# A nanobody interface on molybdenum cofactor cytidylyltransferase

## The starting design and its site

The starting design was a nanobody (VHH) modelled with all three of its binding loops, the CDRs, against molybdenum cofactor cytidylyltransferase from a Clostridia bacterium. All structures and outcomes described here were computed, and none was confirmed by experiment.

Target sequence: MIATVILAAGQASRMGSLKQLMPWGNKTILGRTVEIFQQAGAEPIFVIVGNQASEIKKKLGDLDVIWVHNPDFEQGMSSSIHAGIRALSQETEAVLLALGDLPLLSADTVNKMVNTFRQGRHRILVPCYQGKTGHPVIFAKELFPKLLELRGDQGARRLIRENEEQVCYLEVDDPGICLDIDDPQTYAKLLPLKEECSNAGLD

Starting nanobody sequence: QVQLQESGGGLVQAGGSLRLSCAASGNLSNFVRIGWYRQAPGKEREFVAAIFNDGGTKYADSVKGRFTISRDNAKNTVYLQMNSLKPEDTAVYYCASKPYNYWGQGTQVTVSS

Residues are numbered sequentially along each chain, without an antibody numbering scheme. In CDR1, V32 rested against target C128, G131, T133 and Y169, while R33 paired with the acidic target residues E164 and E165. CDR2 faced the target's helical residues R157 and R161, and CDR3 reached from target E164 to the strand residues C128, Y169 and E171. Binder framework residues Y37 and F47 also met target E165.

## The charged patch from R157 to E165

Variant 1 carried D54→V in CDR2, replacing an aspartate that formed salt bridges with target R157 and R161. The edit was expected to hurt severely, and the nanobody could no longer be placed reliably on the target. Valine is uncharged and cannot pair with arginine, so the lost salt bridges were a likely cause.

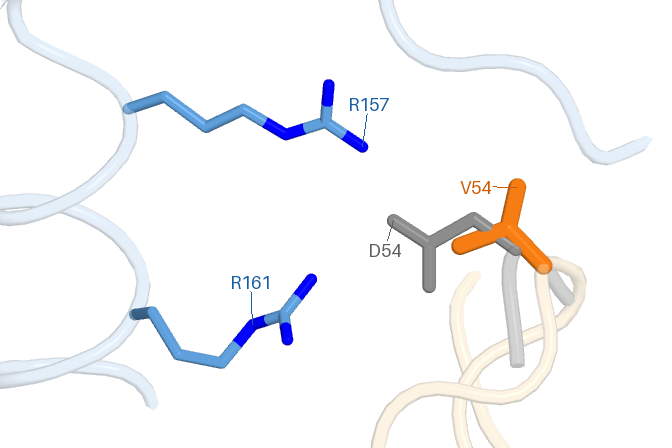
D54→V is laid onto the earlier design's pose near target R157 and R161, with the old side chain in gray, the new one in orange and target residues in blue. In every panel, a dashed line is a polar contact in that particular model; the text goes by what most predictions agree on, which may be fewer bonds.

Variant 2 combined F31→Y + R33→K + F52→E. Binder F31 had only grazed target G131, R33 had formed salt bridges with E164 and E165, and F52 had rested against R161 and E164. Together the edits were expected to hurt greatly, and no dependable complex emerged. Replacing an aromatic ring with a negative charge beside target E164 may have been unfavorable, but that edit was not tested alone.

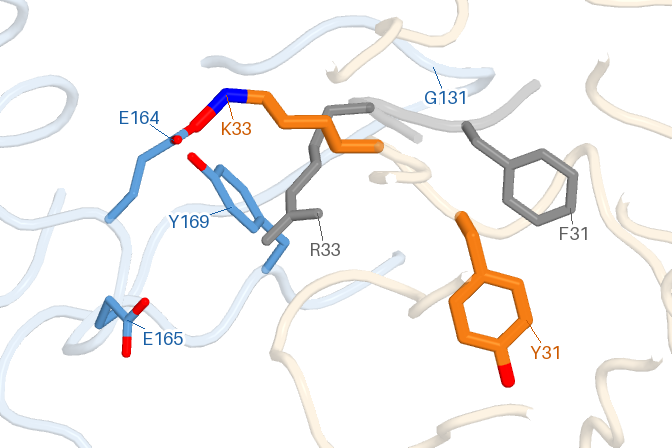
R33→K and F31→Y are shown with target G131, E164, E165 and Y169.

In variant 3, R33→G removed a side chain that lay along target E164 and paired with its charge and that of E165. This was expected to hurt badly, and the nanobody's position became uncertain. Glycine probably left a gap over E164 and may also have made CDR1 more flexible.

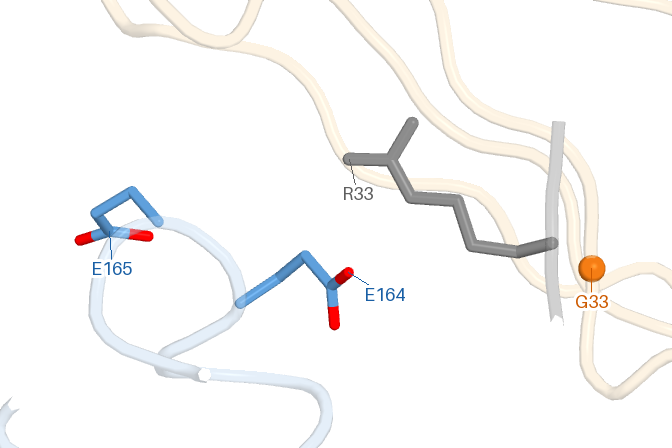
R33→G is shown beside target E164 and E165.

Variant 4 introduced R33→N + N53→Y + K98→L + Y100→R. Binder R33 had paired with target E164 and E165, N53 had hydrogen-bonded to the G131 backbone, and Y100 had leaned on E171. Binder K98 had formed a salt bridge with target E164, bonded to the backbone of E164 and V167, and lain against Y169. The set was expected to hurt by a wide margin and gave no trustworthy arrangement. Disturbing so much polar bonding at once was a plausible cause, although no single edit could be blamed.

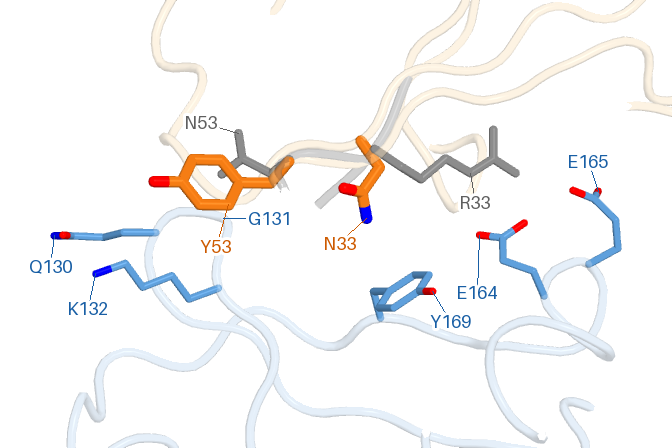
N53→Y and R33→N are laid onto the earlier pose near target Q130, G131, K132, E164, E165 and Y169.

Variant 5 made the single edit R33→H, again replacing the partner of target E164 and E165. Histidine was expected to hurt substantially, and the binding mode was left unresolved. Its short, polar and mostly neutral ring may have supplied neither arginine's reach nor enough nonpolar contact to compensate.

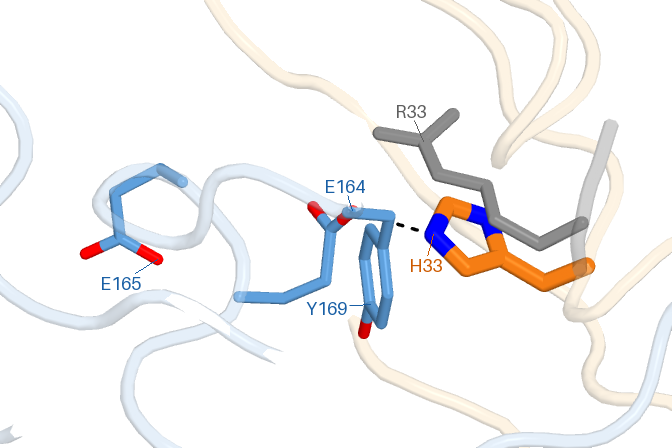
R33→H is shown with target E164, E165 and Y169.

Variant 6 carried G56→S at a CDR2 position that made only glancing contact with target R161. The edit was expected to hurt severely, with no reliable placement of the nanobody. That contact did not explain so large an effect. Glycine allows backbone angles that other residues resist, and the loop may have depended on them.

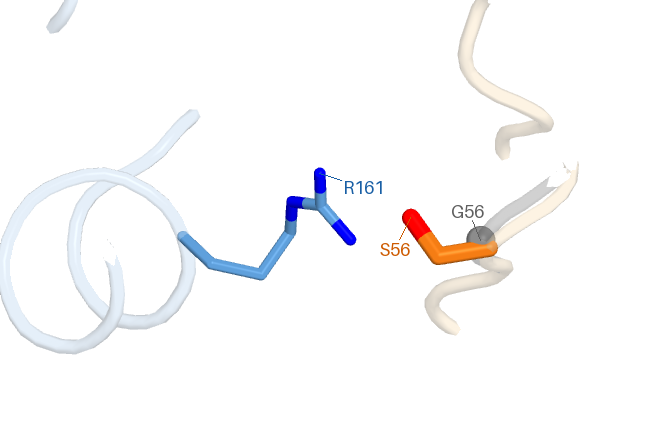
G56→S is laid onto the earlier pose beside target R161.

## The G131 loop and the neighboring strands

Variant 7, still built on the starting design, combined S29→L + N30→D + N53→L + K98→R. Binder S29 had brushed target Q130 and G131, N30 and N53 had hydrogen-bonded to the G131 backbone, and K98 had engaged E164, V167 and Y169. These edits were expected to hurt greatly, and the complex was poorly defined. Leucine cannot make asparagine's side-chain hydrogen bond, and arginine's broad tip may not have fitted where lysine did, but the effects could not be separated.

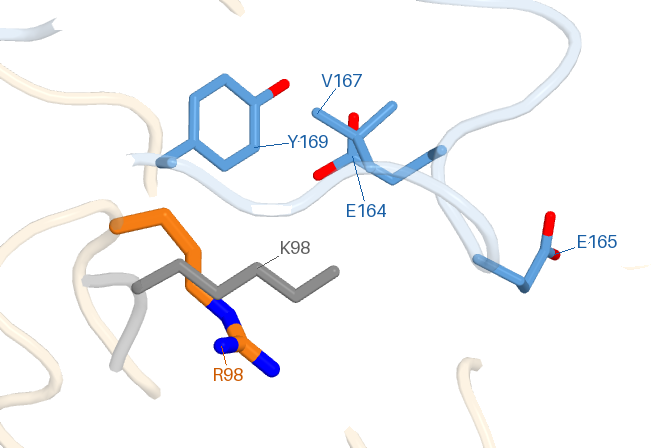
K98→R is shown with target E164, E165, V167 and Y169.

Variant 8 made the edit S29→G where the binder lightly met target Q130 and G131. It was expected to hurt badly and left the nanobody without a settled position. The contacts offered no explanation, although added flexibility in CDR1 was a possibility.

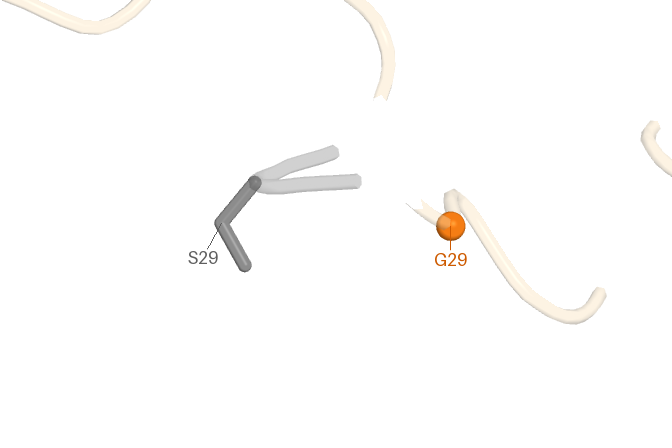
S29→G is laid onto the earlier pose, with no target residue close enough to be drawn.

In variant 9, the edits were F52→I + D54→S + P99→T. Binder F52 had covered target R161 and E164, D54 had paired with R157 and R161, and P99 had sat against C128 and Y169. This combination was expected to hurt heavily, and no credible binding mode remained. As in variant 1, removing the negative charge at position 54 may have mattered, though the aromatic ring and the rigid proline were lost with it.

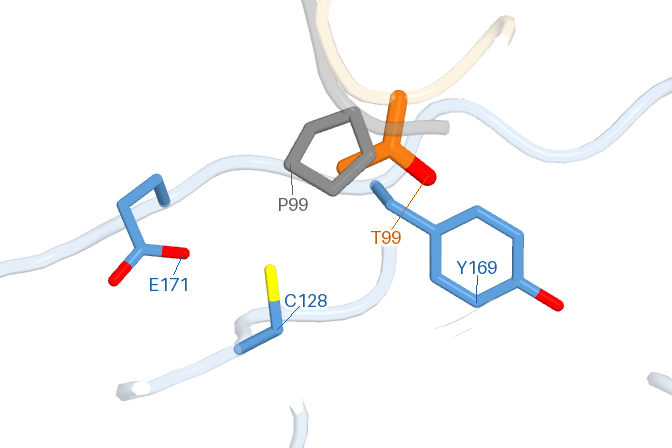
P99→T is laid onto the earlier pose near target C128, Y169 and E171.

Variant 10 carried F31→L + P99→Y + Y100→V. Binder F31 had skimmed target G131, P99 had contacted C128 and Y169, and Y100 had lain against E171. The edits were expected to hurt severely, and new contacts could not be assigned with confidence. Both variants that replaced P99 fared poorly, which was consistent with a compact, rigid residue suiting these strands, but neither isolated it.

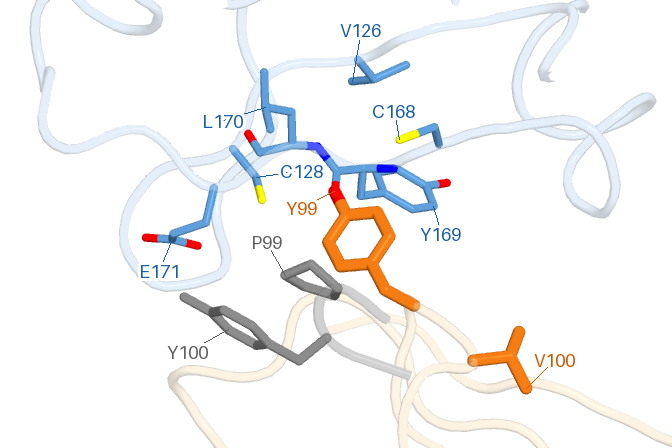
P99→Y and Y100→V are laid onto the earlier pose near target V126, C128, C168, Y169, L170 and E171.

Variant 11 introduced N30→I at a CDR1 residue whose backbone hydrogen-bonded to that of target G131. This edit was expected to help, and the variant became the best design so far. I30 kept the bond, which required no particular side chain, and binder Y100 gained a hydrogen bond to target E171. Isoleucine made no new contact itself, so its branched side chain may have acted indirectly, by shaping CDR1 and adjusting how the nanobody sat.

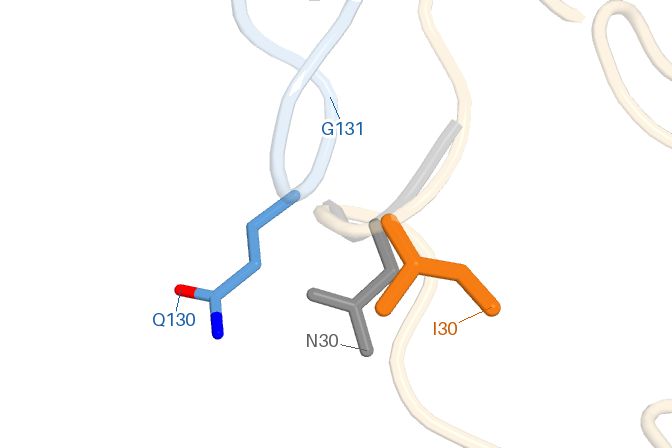
N30→I is shown beside target Q130 and G131.

Variant 12 added N53→W to the I30 design, replacing the asparagine that bonded to the target G131 backbone. In this setting tryptophan was expected to hurt greatly, and the edit was not kept. The complex became uncertain, perhaps because the surrounding binder residues, as they then stood, could not accommodate the large ring.

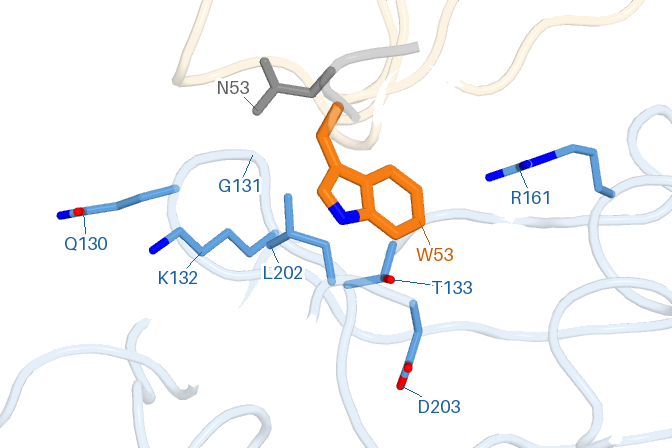
N53→W is shown with target Q130, G131, K132, T133, R161, L202 and D203.

## The surface around R161 and E164

Variant 13 applied R33→L + F52→Y + Y100→H to the I30 design. There, binder R33 had formed salt bridges with target E164 and E165, F52 had rested on R161 and E164, and Y100 had both touched and hydrogen-bonded to E171. The combination was expected to help, and all three edits were carried forward.

L33 gave up the salt bridges and lay against target E164 and Y169. Y52 retained the ring contacts and added a hydrogen bond to E164, while H100 stayed against E171 without the earlier bond. Nonpolar contact at position 33 and the new hydroxyl at 52 may have outweighed the losses. No edit could be credited alone, but a positive charge at 33 was evidently dispensable in this combination.

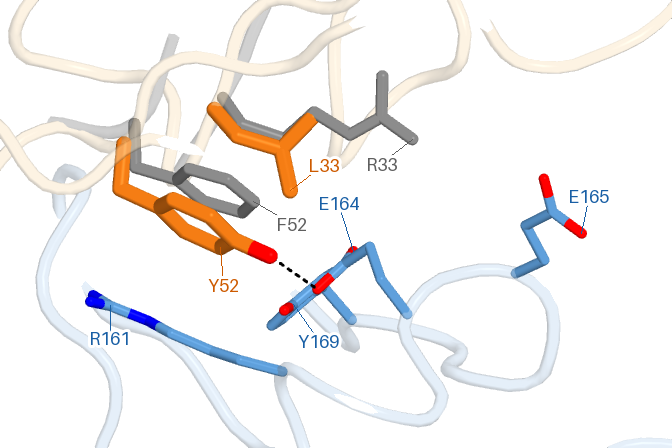
F52→Y and R33→L are shown with target R161, E164, E165 and Y169.

Variant 14 made the edit K58→R in CDR2, where lysine had only faint contact with target R161, E162 and E164. It was expected to make little difference relative to variant 13, which remained the best design so far. R58 formed a hydrogen bond to the target R161 backbone and a salt bridge with E165. The cost of immobilizing a long side chain and stripping water from charged groups may have offset these additions.

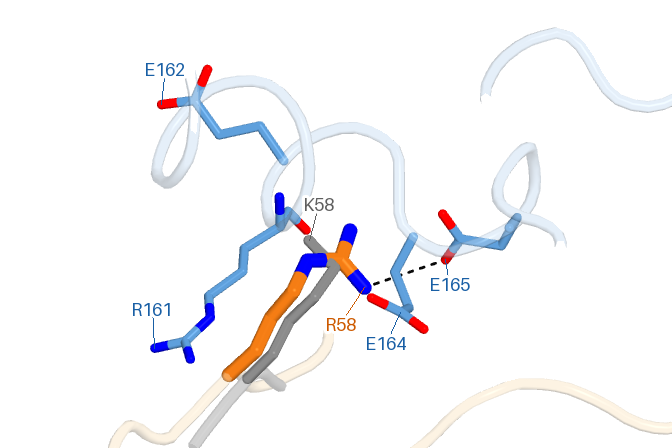
K58→R is shown with target R161, E162, E164 and E165.

Variant 15 added S29→Q + L33→Y + N53→W + K58→R to variant 13. Binder S29 had brushed target Q130 and G131, L33 had lain against E164 and Y169, N53 had bonded to the G131 backbone, and K58 had just reached R161, E162 and E164. Taken together, the edits were expected to help, making this the best design so far.

W53 spread over target G131 and K132 and hydrogen-bonded to T133. R58 lay along target R161 and bonded to its backbone, Y33 rested on E164, and Q29 stayed peripheral. Elsewhere, binder H100 gained a hydrogen bond to target E171, and I30 lost its backbone bond to G131. Tryptophan at 53 had fared very poorly in variant 12, so its fit probably depended on other binder residues, possibly those at 33 and 52. Its own share of the gain was not established.

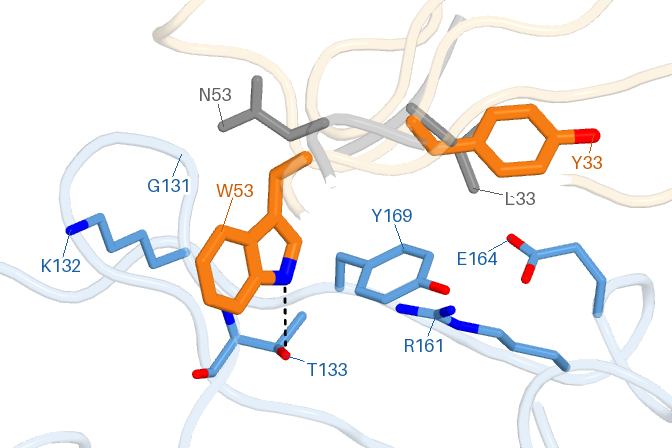
N53→W and L33→Y are shown with target G131, K132, T133, R161, E164 and Y169.

Variant 16 introduced R58→S, shortening the side chain that ran along target R161 and bonded to its backbone. Compared with variant 15, serine was expected to hurt severely, and it was not kept. S58 made no consistent contact with the target. Since lysine and arginine had fared similarly earlier, the position appeared to favor length, positive charge or both.

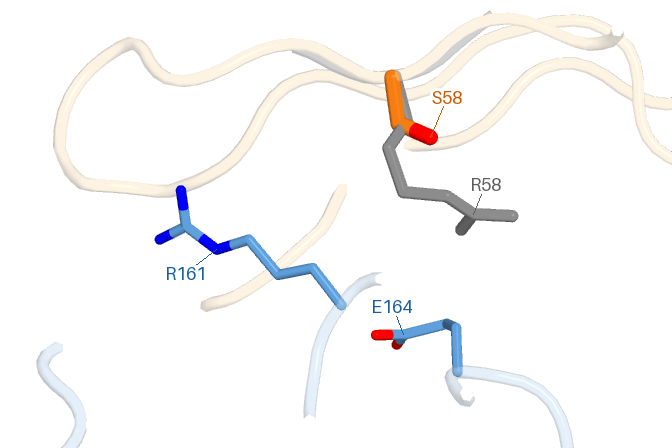
R58→S is shown beside target R161 and E164.

## The interface as a whole

Variant 15 was the best design overall. Relative to the start it carried S29→Q + N30→I + R33→Y + F52→Y + N53→W + K58→R + Y100→H. Together these edits were expected to help greatly, and the interface was predicted with confidence.

Final nanobody sequence: QVQLQESGGGLVQAGGSLRLSCAASGNLQIFVYIGWYRQAPGKEREFVAAIYWDGGTRYADSVKGRFTISRDNAKNTVYLQMNSLKPEDTAVYYCASKPHNYWGQGTQVTVSS

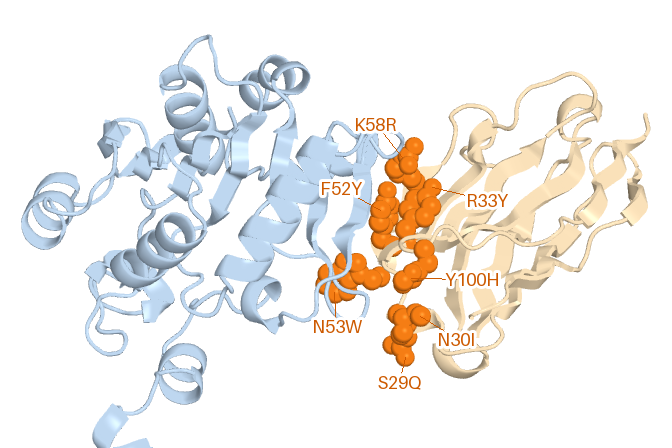
The whole final complex is shown with the target in pale blue, the binder in pale orange and side chains that differ from the start as orange spheres.

The predictions favored a binder whose CDR2 matched the target's helical arginines, with an acidic D54 paired to R157 and R161 and a long, basic residue at 58 beside R161. Around target E164, they favored tyrosine at binder position 52, leucine or tyrosine at 33, and a retained K98. Binder V32 and P99 supplied compact nonpolar contact at target C128, W53 covered the G131 loop, and H100 offered a hydrogen bond to E171. V32 was never varied, and positions 52, 98, 99 and 100 changed only in combinations, so their individual requirements were less certain.

At the edge of the interface, the predictions favored isoleucine over asparagine at binder position 30, and glycine over serine at 56. They disfavored glycine at 29, glycine or histidine at 33, loss of the acid at 54, and a short serine at 58. Tryptophan at 53 was disfavored as a lone edit and suited this target only alongside other changes to the binding loops.